# Designing a nanobody against a type III secretion chaperone

The target is a type III secretion system chaperone from Succinimonas sp., possibly a single domain of it. The site is a helical face bordered by loops.

Target sequence: MEGIELIKFFGQSIGLDLELDESNSCSFAADEFTVTLTDLPEFHAVALICDLGEPRVDNNEKLYKAMLEANYVFNSTYGATLCLNGESGHCAINKVLPCDILDNDKFMAEVEQFVNIGEFWNNVVRGYTEAADQESPGEDAAADAASFSAANFMPV

Starting nanobody, 119 residues: QVQLQESGGGLVQSGGSLRLSCAASRNVPILELMGWYRQAPGNQRELVASILIDGTINYVDSVKGRFTISRDIAENTVYLQMNSLNPEDTAVYYCKGFLKTPKQFKAYWGKGTQVTVSS

Numbering is sequential along each chain, not an antibody scheme. Every structure and binding effect here comes from prediction, not measurement.

The target's helical face offers hydrophobic Ile117, Phe120 and Val124 among polar Asn116, Glu119, Asn123 and Arg126, with Tyr78 on a nearby loop. Each candidate mutates the running best, initially the starting nanobody.

## The CDR loops and the helical face

Problem: What does F98L+K103R do in CDR3?

Solution: It is predicted to be severely damaging. Binder Phe98 rests against target Asn116 and Glu119, while binder Lys103 only grazes the target. The candidate has no reliable pose. Leucine may cover less surface than the ring, though neither mutation is tested alone.

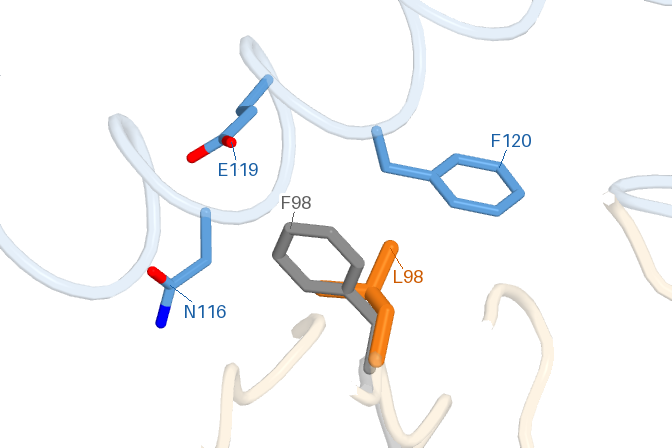
F98L by target Asn116, Glu119 and Phe120, with the old side chain gray, the new one orange and target residues blue. In every panel, a dashed line is a polar contact in that particular model; the text follows the consensus of the predictions, so the two can differ.

Problem: How does V28I+K103I, in CDR1 and CDR3, fare?

Solution: The pair is predicted to destabilize the complex. Binder position 28 makes no steady contact before or after, and Ile103 still brushes target Tyr78. As the pose shifts, binder Tyr59 gains a backbone hydrogen bond to target Arg56, and binder Leu52 leaves target Val124. No clear cause emerges.

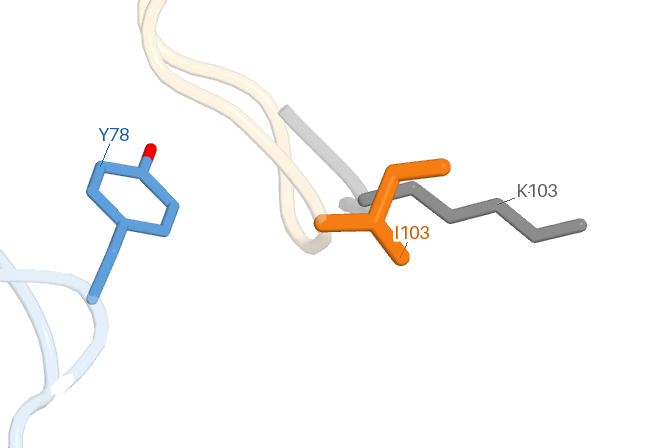
K103I beside target Tyr78.

Problem: What about L52H+K103L, in CDR2 and CDR3?

Solution: Heavy damage is predicted. Binder Leu52 lies against target Asn123 and Val124, whereas Lys103 is peripheral. A rigid histidine ring may fit poorly at 52, but without a trustworthy pose that is a guess.

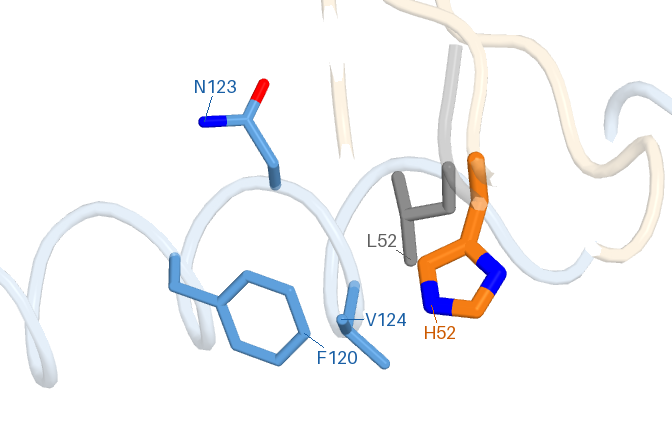
L52H near target Phe120, Asn123 and Val124.

## The Tyr78 loop and the Phe120 patch

Problem: What follows from I57M+T101S, in CDR2 and CDR3?

Solution: The pair is predicted to be tolerated, leaving the running best unchanged. Binder Met57, like isoleucine, hardly reaches the target. Binder Ser101 keeps threonine's hydrogen bond to target Tyr78, which uses the backbone and so should not need the lost methyl group.

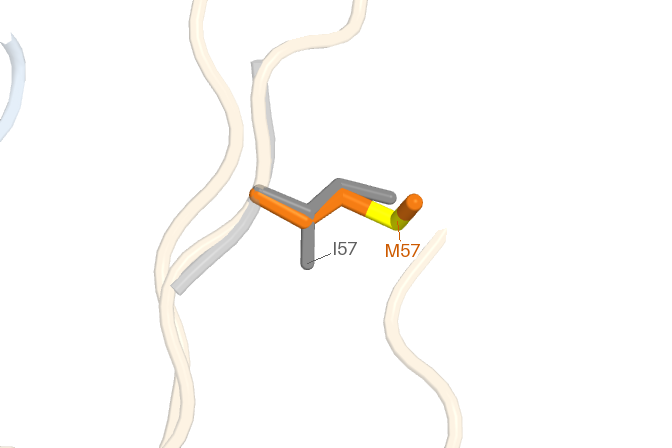
I57M, with no target residue close enough to draw.

Problem: How does the complex respond to L33R+Q104G, in CDR1 and CDR3?

Solution: The prediction is strong destabilization. Binder Leu33 packs against target Phe120 and Asn123, and binder Gln104 makes a backbone hydrogen bond to target Tyr78. No dependable pose remains. Arginine may bring charge into a greasy patch, and glycine may loosen the loop.

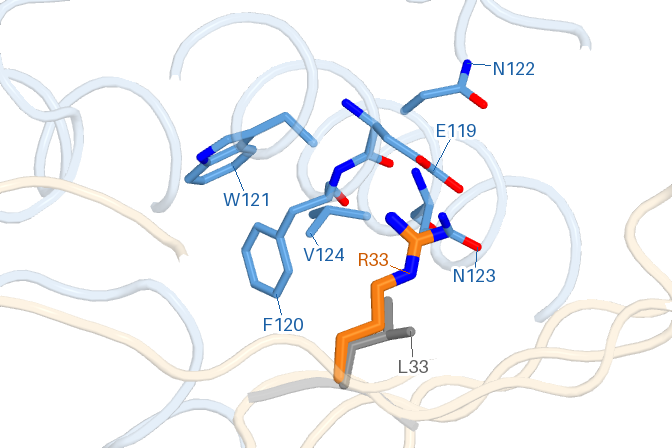
L33R near target Glu119, Phe120, Asn123 and Val124.

Problem: And E32L+Q104W, in the same loops?

Solution: This pair is predicted to be very damaging. Binder Glu32 leans on target Phe120, so leucine looks chemically reasonable, yet the candidate finds no convincing pose. Tryptophan at 104 may crowd the target's Tyr78 loop, though either mutation could be responsible.

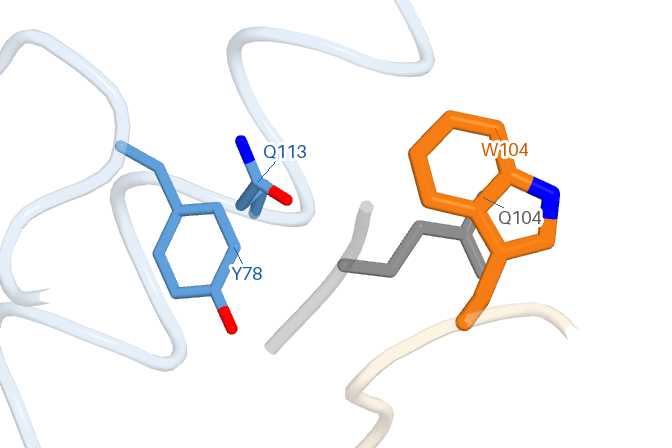
Q104W beside target Tyr78 and Gln113.

## CDR2 and the edges of the site

Problem: What does S50D+I57V do within CDR2?

Solution: It is predicted to be damaging. Binder Asp50 keeps serine's hydrogen bond to target Asn123 and adds one to Tyr128. Binder Val57, formerly a marginal contact, makes backbone bonds with target Thr129. But the pose moves, breaking the bond from binder Tyr37 to target Glu119 and the packing of binder Asn58 on target Arg126. The new contacts apparently do not compensate.

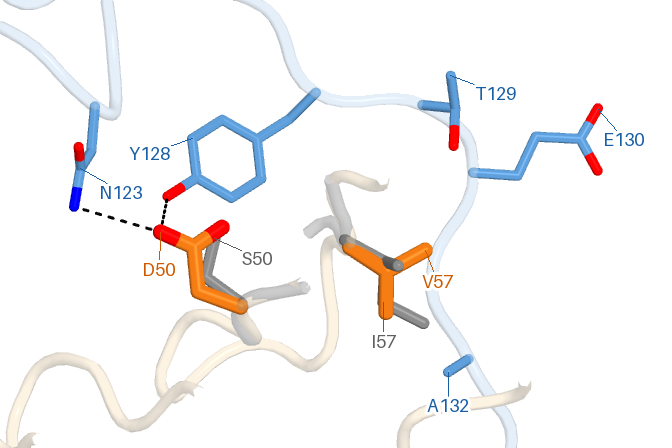
S50D+I57V with target Asn123, Tyr128, Thr129, Glu130 and Ala132.

Problem: How does N58R+F98L, in CDR2 and CDR3, compare?

Solution: Severe destabilization is predicted. Binder Asn58 hydrogen-bonds to target Asn123 and Gly127 and sits against Arg126, which could repel another arginine. The pose is unresolved, as in the earlier F98L candidate, so losing the binder's Phe98 ring may be enough.

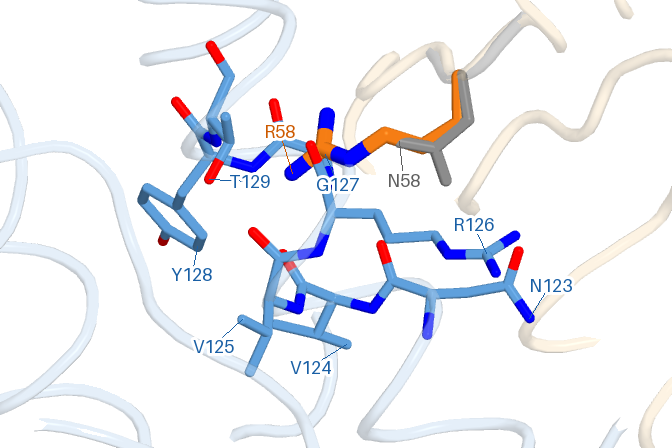
N58R near target Asn123, Arg126 and Gly127.

Problem: What happens with K103I+Q104T in CDR3?

Solution: The pair is predicted to be tolerated, with no gain, so it is not kept. Binder Thr104 preserves the backbone bond to target Tyr78, and Ile103 stays peripheral. The pose shifts and binder Leu52 again leaves target Val124, so that loss alone probably does not explain V28I+K103I.

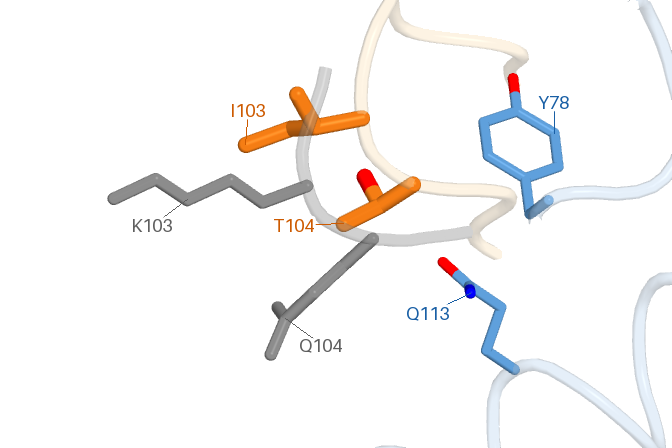
K103I+Q104T beside target Tyr78 and Gln113.

Problem: What is the effect of L33P+N58Q, in CDR1 and CDR2?

Solution: It is predicted to destabilize the complex sharply, leaving no credible pose. Proline could distort the binder where Leu33 meets target Phe120, and the longer glutamine could misplace Asn58's hydrogen bonds.

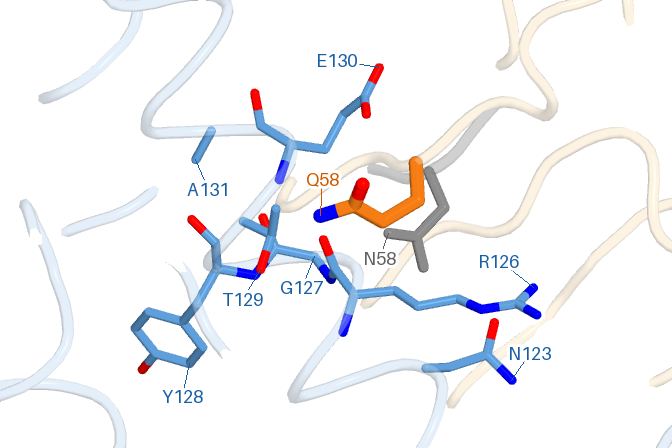
N58Q near target Asn123, Arg126, Gly127 and Glu130.

Problem: Where does D54M+Y59H, both in CDR2, lead?

Solution: It is predicted to be highly damaging. Binder Asp54 has no steady target contact and Tyr59 only skims target Glu130, yet the candidate cannot be placed reliably. The contacts do not explain this.

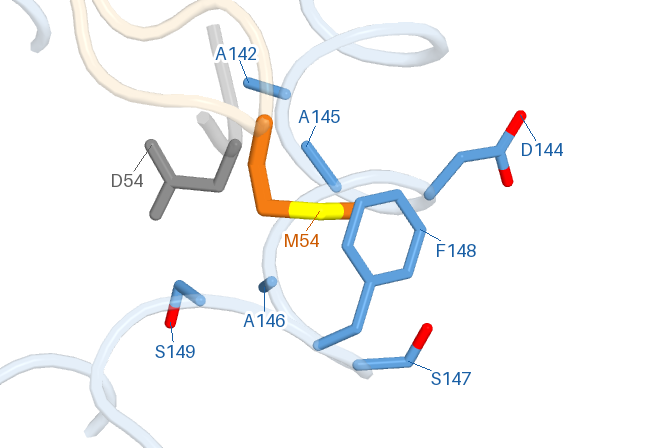
D54M near target Asp144, Ala145 and Phe148.

Problem: How does N58Y+K106L, in CDR2 and CDR3, fare?

Solution: The pair is predicted to be advantageous and becomes the running best. Binder Tyr58 trades asparagine's hydrogen bonds for packing against target Arg126 and Glu130, whose long side chains can support a flat ring. In the shifted pose, binder Leu47 also meets target Arg126, and binder Thr56 meets target Tyr128. Binder Leu106, like lysine, only grazes target Asn116, making Tyr58 the likelier, though unproven, contributor.

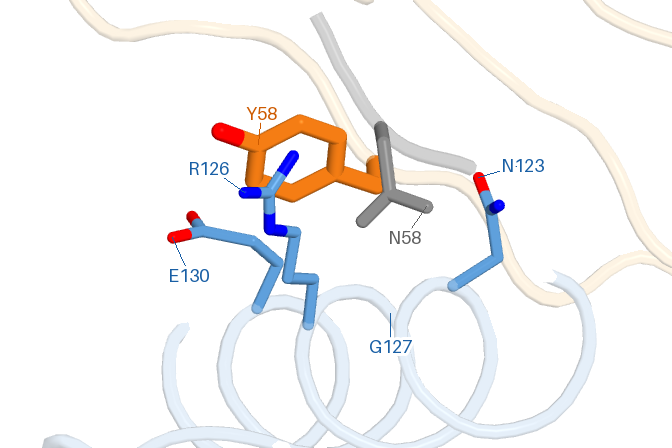
N58Y with target Asn123, Arg126, Gly127 and Glu130.

## CDR3 between Tyr78 and the helix

Problem: What does K100Y+T101W do in CDR3?

Solution: The mutations are predicted to be badly damaging. In the running best, binder Lys100 lies against target Tyr78 and binder Thr101 bonds to it through the backbone. With no reliable new pose, crowding by two aromatic rings is only a plausible explanation.

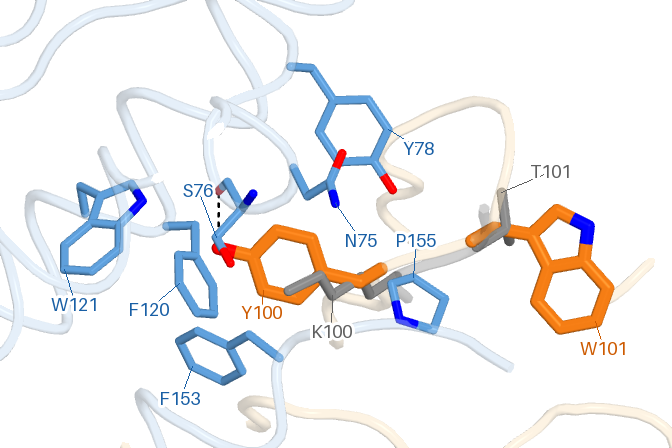
K100Y+T101W near target Asn75, Ser76, Tyr78 and Phe120.

Problem: What about L52N+F105L, in CDR2 and CDR3?

Solution: This candidate is predicted to stabilize the complex and becomes the running best. Binder Leu105 keeps phenylalanine's packing on target Tyr78, Asn116, Ile117 and Phe120, plus its backbone bonds to Gln113 and Asn116. Binder Asn52 gives up leucine's packing on target Phe120 and Val124. The pose shifts, undoing the recent contacts of binder Leu47 and Thr56, while binder Tyr37 gains a hydrogen bond to target Asn123. Smaller side chains may let the nanobody settle better, but neither mutation is isolated.

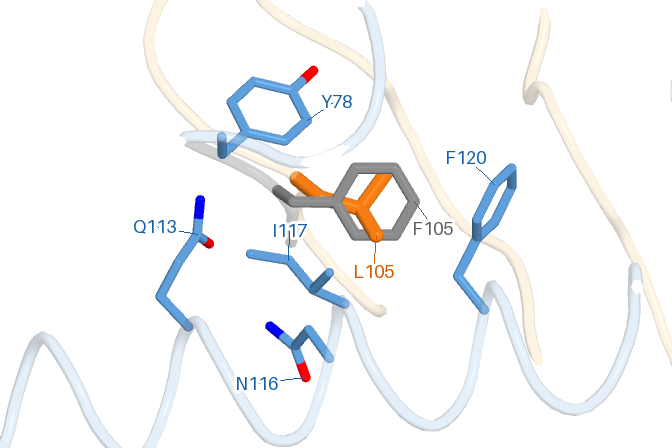
F105L among target Tyr78, Gln113, Asn116, Ile117 and Phe120.

Problem: How does T101F+L105M in CDR3 compare?

Solution: Severe damage is predicted, with no dependable pose. A ring at binder position 101 may again crowd target Tyr78, or flexible methionine may fill Leu105's hydrophobic niche less well.

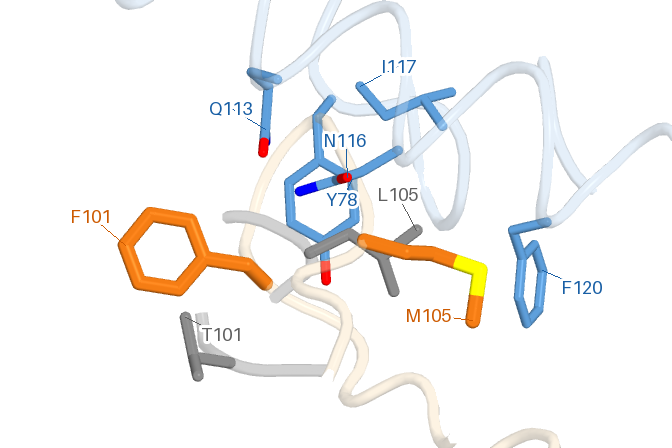
T101F+L105M near target Tyr78, Gln113, Asn116, Ile117 and Phe120.

## The whole interface

The best design carries L52N+N58Y+F105L+K106L. It is predicted to be strongly advantageous over the start, with a moderately confident interface.

Final sequence: QVQLQESGGGLVQSGGSLRLSCAASRNVPILELMGWYRQAPGNQRELVASINIDGTIYYVDSVKGRFTISRDIAENTVYLQMNSLNPEDTAVYYCKGFLKTPKQLLAYWGKGTQVTVSS

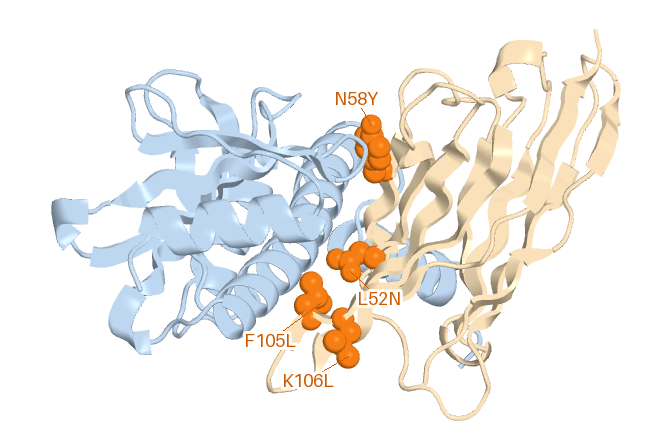
The final complex, target pale blue and binder pale orange, with mutated side chains as orange spheres.

The predictions favor hydrophobic cover for target Phe120 from binder Leu33, Phe98 and Leu105, with Leu105 also reaching target Ile117 and Tyr78. They favor an aromatic ring at binder 58 against target Arg126 and Glu130, and allow a small polar residue at 52. Binder 101 and 104 hold target Tyr78 through backbone bonds and accept small side chains such as serine and threonine, respectively.

The favored design also keeps polar partners: binder Tyr37 and Ser50 for target Asn123, and salt bridges from binder Arg45, Lys64 and Lys96 to target Asp31, Glu130 and Glu119, respectively.

The predictions argue against bulky rings at binder 101 and 104, glycine at 104, arginine or proline at 33, aspartate at 50 and leucine at 98. Since every mutation comes in a pair, these warnings remain inferences.